Edits to a minibinder against a DUF1573 domain-containing protein from Cytophagia

The target is a DUF1573 domain-containing protein from Cytophagia, or possibly one domain of it, with the sequence: MKKILFSLVAFCVLQVAAAQEQVVATGPQIKFEETLFKFENIIQGDTVEHTFTFENVGTEPLKILSARGSCGCTVPKYSKDPIAPGEKGEVFVRFKSAGKRGMQNKTVTLITNMKDNQQVVLTIRGEVMLRDTEKPEE

The starting design is a helical minibinder of 70 residues: EEEIEYIISQMSAEESERLLRIAHYILRRLDEIAEELRRRGRYDPERDFEERQHIYRLRYLARKRLAQLA

Predicted complex (target, then binder):
Amino acid sequence: MKKILFSLVAFCVLQVAAAQEQVVATGPQIKFEETLFKFENIIQGDTVEHTFTFENVGTEPLKILSARGSCGCTVPKYSKDPIAPGEKGEVFVRFKSAGKRGMQNKTVTLITNMKDNQQVVLTIRGEVMLRDTEKPEE
Amino acid sequence: EEEIEYIISQMSAEESERLLRIAHYILRRLDEIAEELRRRGRYDPERDFEERQHIYRLRYLARKRLAQLA
């Protein structure tokens, strides 16, 4: 009876240890502080700039392989070198609002070296207003 | 720059560890400065991004050198 109970407890501890290992992120894993940036209303022609910060919460070096904006008006830059576990990197995004009006929902798609779910999407959202404070010249 | 990478590739483990600590310190200072600039409405995201990339480069090269010496 007591030997069987001890063996069952030891077996449960081994099962928890194995399950814990499976839950631990293996390989590179990216975690952004935020993936959506909402800008305040801007006037058409203004530029919105934002830097998204991320951490490698995995166990291997993380690398951003590419970044592509949803349009030519949305231009990303990103940390080029591999990011070690526990260290941070950044993705800078510029949105040029010339020719845009109303609600904008622009994205940057990142491709990473993560083993699963290599793709991450960052979003910049807000409203582009026309300049309406100028009165028509008569 | 290729010259900076070459110089770091010749550093001792102790020198490389010191460079890594300096890089981390500078990044923490940049965080504090960026936060203050945001509070004052003077934060420039592109400038901040570019400045950090230079430090991230040094951090990477120092870690790469330490891995070679391990």
């Amino acid at each position: 009876m007591k030997k069987i109970l001890f063996s069952l407890v030891a077996f449960c501890v081994l099962q928890v240890a194995a399950a814990q290992e499976q839950v631990v992120a293996t390989g590179p894993q990216i975690k952004f502080e935020e993936t959506l940036f909402k800008f305040e209303n801007i006037i058409q022609g203004d530029t919105v700039e934002h830097t998204f910060t991320f951490e490698n919460v995995g166990t291997e070096p993380l690398k951003i392989l590419s970044a592509r904006g949803s349009c030519g008006c949305t231009v990303p830059k990103y940390s080029k070198d591999p990011i070690a576990p526990g260290e941070k990197g950044e993705v800078f995004v510029r949105f040029k609002s010339a020719g845009k009006r109303g609600m904008q929902n622009k994205t940057v798609t990142l491709i990473t070296n993560m083993k699963d779910n290599q793709q991450v999407v960052l979003t910049i959202r807000g409203e582009v207003m026309l300049r309406d404070t100028e009165k028509p010249e008569e | 720059e290729e010259e900076i990478e070459y110089i770091i590739s010749q550093m001792s483990a102790e020198e490389s560890e010191r460079l890594l600590r300096i890089a981390h310190y500078i990044l923490r200072r940049l965080d504090e400065i960026a936060e203050e600039l945001r509070r004052r409405g003077r934060y420039d995201p592109e400038r901040d991004f570019e400045e950090r990339q230079h430090i991230y480069r040094l951090r990477y090269l120092a870690r790469k050198r330490l891995a070679q010496l391990a």

The site on the target spans strand residues, including Glu49, Thr51, Lys77, Tyr78, Glu87, Lys88, Glu90, Phe92 and Arg94, and a loop from Ser79 to Ala84. The binder meets this mix of charged and aromatic groups mainly through its third helix. All structures and binding effects described here are computed predictions, not experimental measurements. Each candidate is built on and compared with the reference, the best design so far, which is initially the starting design.

The first candidate is Arg63Lys. Binder Arg63, in helix 3, rests against target Ala84 and Glu87 and forms a salt bridge with the latter. With Arg63Lys, predicted binding weakens. The candidate has no reliable bound pose, but since lysine keeps the positive charge, charge alone seems insufficient here.

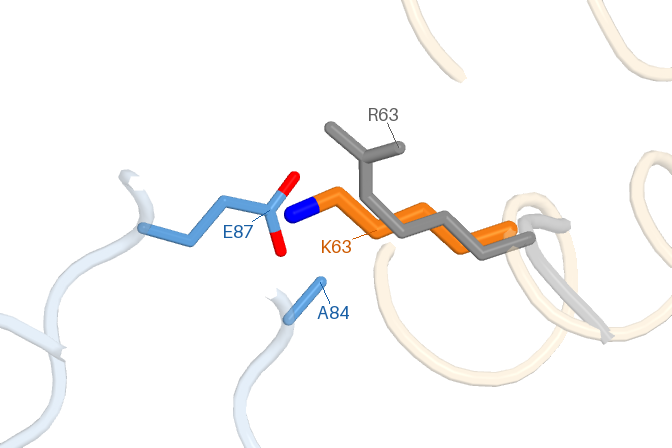
Arg63Lys overlaid on the reference pose, with the old side chain in gray, the new one in orange and target Ala84 and Glu87 in blue. Dashes in these pictures mark polar contacts in a single prediction; the text follows the consensus of the predictions, so the two can differ.

Tyr56Trp enlarges a helix 3 ring that lies over target Lys88, Gly89 and Glu90. If this edit were made, predicted binding would be compromised. The tryptophan's contacts cannot be assigned with confidence; the larger ring may be hard to accommodate in this version of the binder.

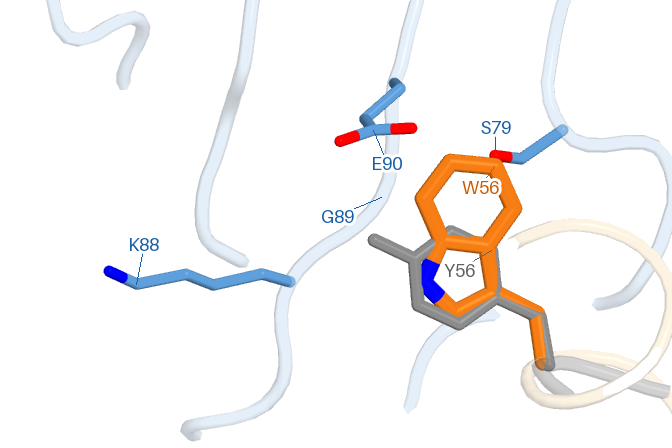
Tyr56Trp overlaid on the reference pose, with target Ser79, Lys88, Gly89 and Glu90.

Arg63Tyr puts an aromatic ring in place of the arginine that touches target Ala84 and pairs with Glu87. Compared with the reference, the candidate is predicted to bind more weakly. Its pose is uncertain, but tyrosine gives up the salt bridge and may be the wrong shape to supply a substitute bond.

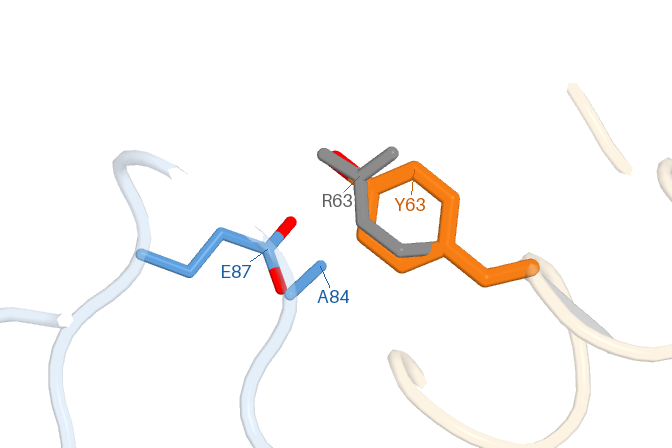
Arg63Tyr overlaid on the reference pose, with target Ala84 and Glu87.

Phe49Ala trims a helix 3 side chain that nestles among target Lys77, Tyr78, Glu90, Val91 and Phe92. Predicted affinity is diminished relative to the reference. No dependable pose emerges, and the likely reason is that a methyl group cannot cover the strand surface that the phenyl ring buries.

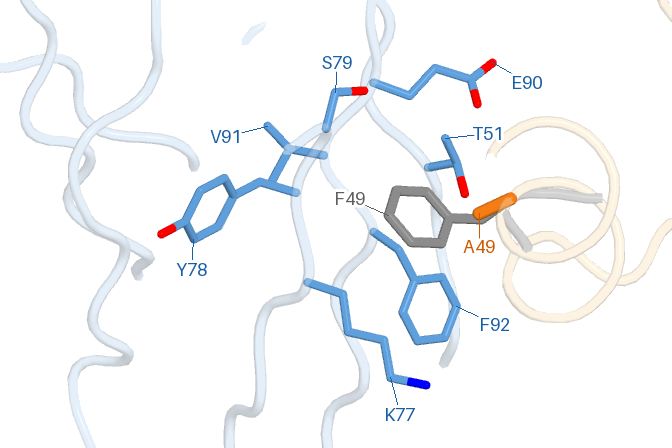
Phe49Ala overlaid on the reference pose, among target residues including Lys77, Tyr78, Glu90 and Phe92.

The next candidate is Ala13Leu/Tyr56Trp/Ala70Gln. Binder Ala13, in helix 2, and Ala70, at the chain's end, make no lasting target contact, while Tyr56 covers target Lys88 to Glu90. Modeling suggests that the binder loses affinity. Its placement is uncertain, and the result resembles that of Tyr56Trp alone, with no rescue by the added edits.

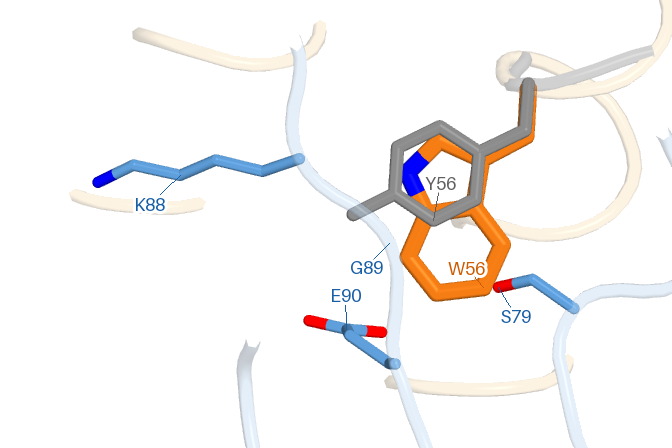
The Tyr56Trp edit of this candidate overlaid on the reference pose, near target Ser79 and Lys88 to Glu90.

Arg57Leu replaces a helix 3 arginine that leans on Asp81 in the target loop and pairs with its charge. Carrying this edit, the binder is expected to attach less firmly. The new contacts are unresolved, but leucine cannot form a salt bridge and would presumably offer only a nonpolar surface to the carboxylate.

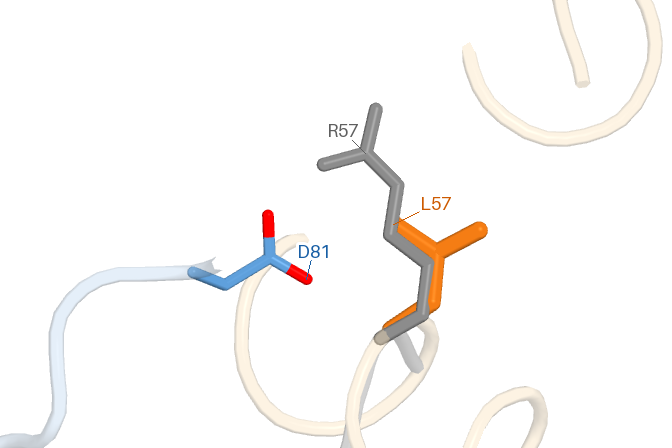
Arg57Leu overlaid on the reference pose, beside target Asp81.

Glu46Asn neutralizes a residue early in helix 3. Binder Glu46 sits near the like charge of target Glu49, forms salt bridges with target Lys77 and Arg94, and touches target Phe92. With Glu46Asn, computed binding weakens. The candidate has no well-defined pose, and the lost salt bridges probably outweigh any relief from repulsion.

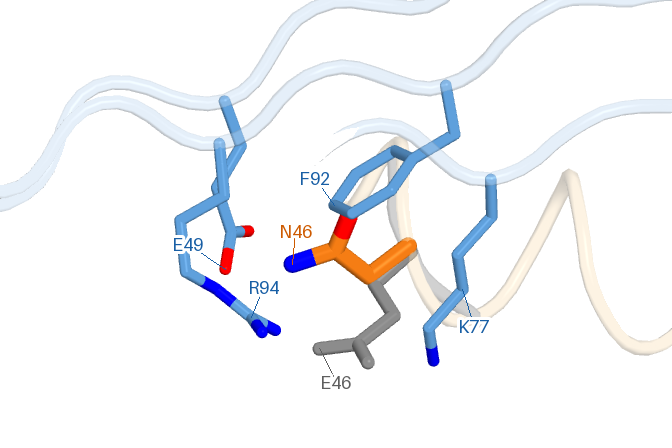
Glu46Asn overlaid on the reference pose, with target Glu49, Lys77, Phe92 and Arg94.

His24Arg/His54Pro/Tyr56Trp alters two helices. Binder His24, in helix 2, hydrogen bonds to target Glu87; in helix 3, His54 has no persistent target contact and Tyr56 lies over target Lys88 to Glu90. If these edits were made, binding would be expected to improve, and this candidate becomes the reference. Arg24 only grazes target Glu87, Pro54 stays out of the interface, and Trp56 rests on target Gly89 and Glu90, while binder Gln53 loses its hydrogen bond and packing with target Ser79. Since Tyr56Trp alone was unfavorable, one or both companion edits probably matter. Arginine may complement the nearby acid, or proline may bend the helix to suit the larger ring, but neither effect is isolated.

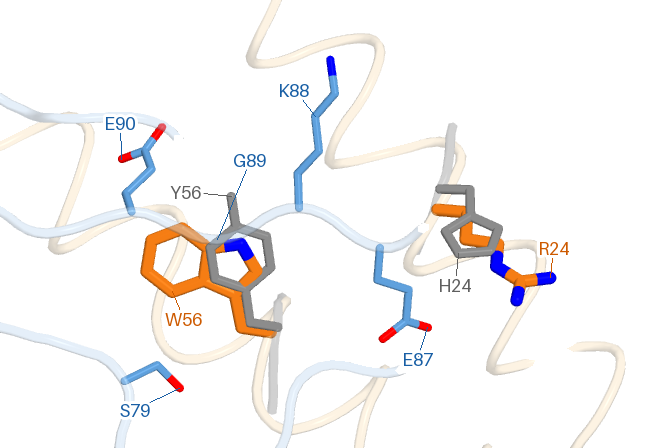
Tyr56Trp and His24Arg, with target Ser79 and Glu87 to Glu90.

Pro45Ser/Gln53Leu/Tyr60Asn changes three positions along helix 3. Pro45 sits against target Glu49, His50 and Phe92 and makes a backbone hydrogen bond to target Thr51, Gln53 brushes target Tyr78 and Ser79, and Tyr60 lies on target Asp81 and Pro82. Set against the reference, the candidate is predicted to bind far more weakly. Its contacts cannot be trusted. Loss of the proline and tyrosine packing is a plausible cause, though the three edits cannot be separated.

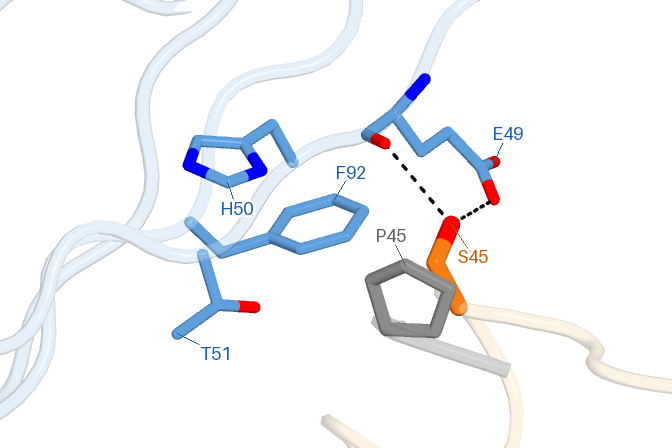
The Pro45Ser edit of this candidate, with target Glu49, His50, Thr51 and Phe92.

Arg59Lys exchanges one basic residue for another in helix 3. Binder Arg59 lies against target Glu87, forms a salt bridge with it and hydrogen bonds to the backbone of target Lys88. Predicted affinity is greatly diminished. No reliable pose is found; lysine's single amino group probably cannot engage both the carboxylate and the backbone as the broad guanidinium group does.

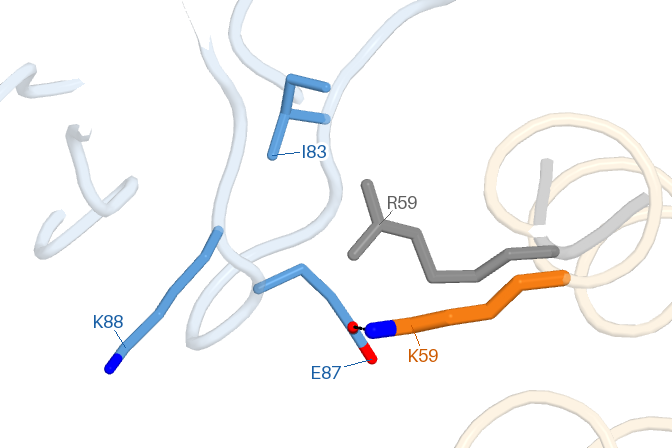
Arg59Lys, with target Ile83, Glu87 and Lys88.

Arg63His places an imidazole ring where arginine contacts target Ala84 and pairs with Glu87. Modeling suggests a large gain in affinity, and the edit joins the reference. His63 still touches both target residues, with a hydrogen bond to Glu87 in place of the salt bridge. Given the lysine and tyrosine results, albeit on the starting design, a compact hydrogen-bonding ring seems to fit here better than a long cation or a bulkier aromatic.

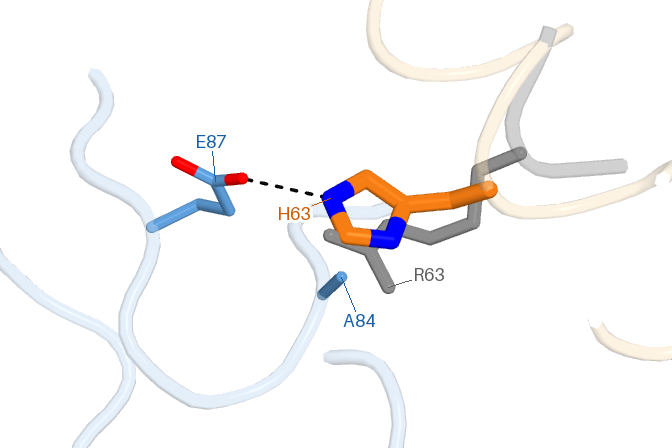
Arg63His, with target Ala84 and Glu87.

Ile4Val shortens a helix 1 side chain that has no regular contact with the target. Carrying it, the binder is expected to attach about as firmly as before, and the edit is not kept. Val4 is likewise outside the interface, which probably explains why so small a change has little effect.

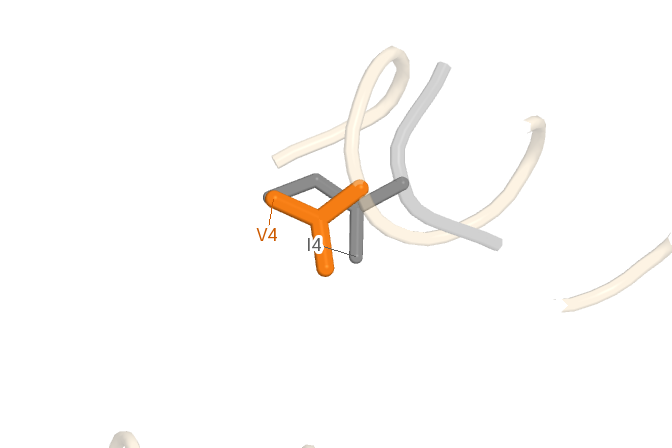
Ile4Val, with no target residue close enough to be drawn.

Tyr60Gln substitutes an amide for the helix 3 ring that covers target Asp81 and Pro82. With Tyr60Gln, predicted binding weakens sharply. The bound arrangement is uncertain, but aromatic rings stack well on proline, and a flexible polar chain probably cannot replace that flat surface. The candidate containing Tyr60Asn is consistent with this reading.

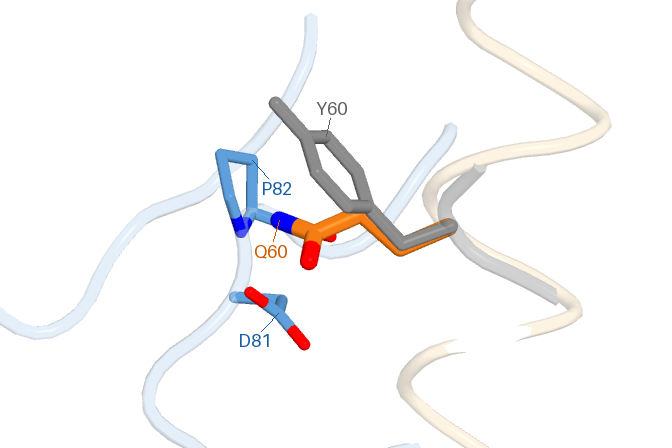
Tyr60Gln overlaid on the reference pose, with target Asp81 and Pro82.

Arg59Gln puts a neutral side chain where arginine links target Glu87 and the backbone of target Lys88. If this edit were made, computed binding would be severely compromised. The glutamine's contacts are unresolved. It can donate hydrogen bonds, but it lacks the charge and probably the reach to serve both partners.

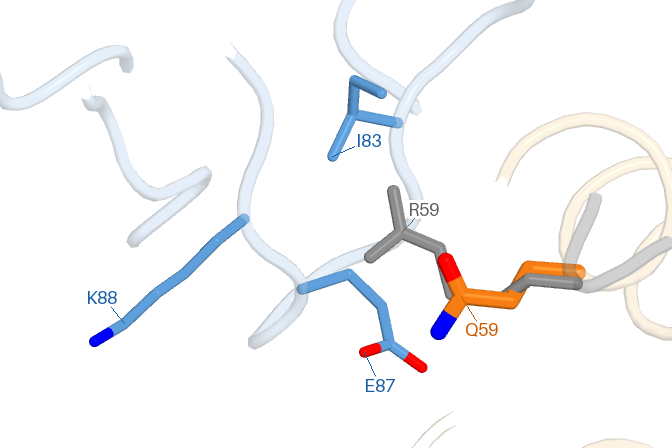
Arg59Gln, with target Ile83, Glu87 and Lys88.

Arg59Tyr replaces the same arginine, the partner of target Glu87 and Lys88, with an aromatic residue. Relative to the reference, the candidate is predicted to bind much more weakly. It has no dependable pose. With basic, amide and aromatic replacements all strongly disfavored, the position appears to need arginine's combination of charge and hydrogen-bond geometry.

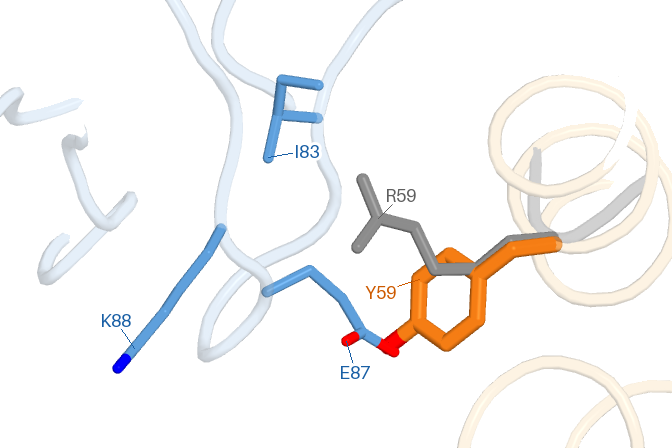
Arg59Tyr overlaid on the reference pose, with target Ile83, Glu87 and Lys88.

Arg21Ala removes a charged helix 2 side chain that makes no sustained target contact. Predicted affinity is improved, and the candidate becomes the reference. Ala21 does not engage the target either, so the contacts do not explain the gain. An indirect effect on the binder's fold is possible, as alanine favors helices.

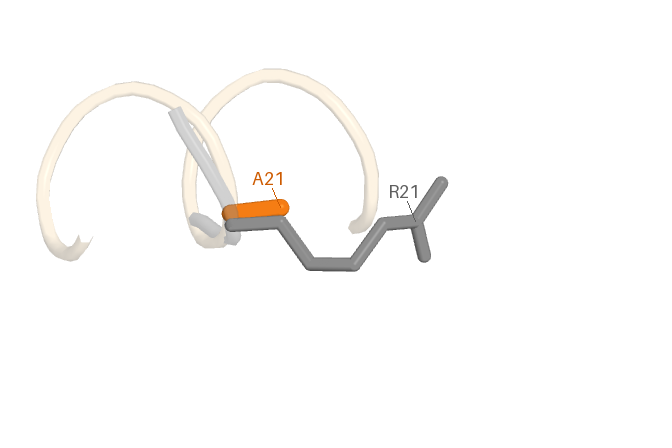
Arg21Ala, with no target residue near enough to be drawn.

The best design overall carries Arg21Ala/His24Arg/His54Pro/Tyr56Trp/Arg63His and is predicted to bind far better than the starting design. Its sequence is: EEEIEYIISQMSAEESERLLAIARYILRRLDEIAEELRRRGRYDPERDFEERQPIWRLRYLAHKRLAQLA

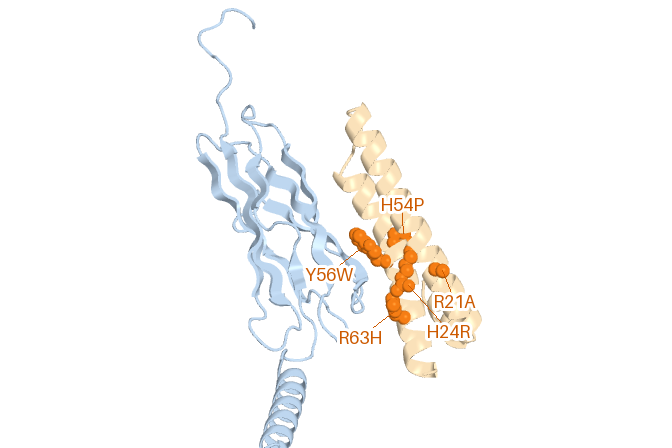
The whole final complex, with the target in pale blue, the binder in pale orange and side chains that differ from the start as orange spheres.

The final interface is modeled with confidence. In it, binder Arg24 forms a salt bridge with target Glu87, joining Arg59 and His63 around that residue. Binder Trp56 lies against target Ser79 and Glu90, Arg52 pairs with target Glu90, and Gln53 hydrogen bonds to the backbone of target Tyr78.

The predictions favor a binder that lays one helix across the site, combining aromatic packing with matched charges. Around target Glu87, they favor arginine at binder position 59, which also reaches the target backbone, and a compact histidine at 63. They favor aromatic rings at 49, on the strands around target Tyr78 and Phe92, and at 60, over target Pro82. They also favor an acid at 46 for target Lys77 and Arg94, and a base at 57 for target Asp81. Tryptophan at 56 is supported only together with Arg24 and Pro54, and alanine at 21 helps without a direct contact. The changes to avoid are replacing Arg59, even with lysine, removing the rings at 49 or 60, neutralizing 46 or 57, and placing lysine or tyrosine at 63.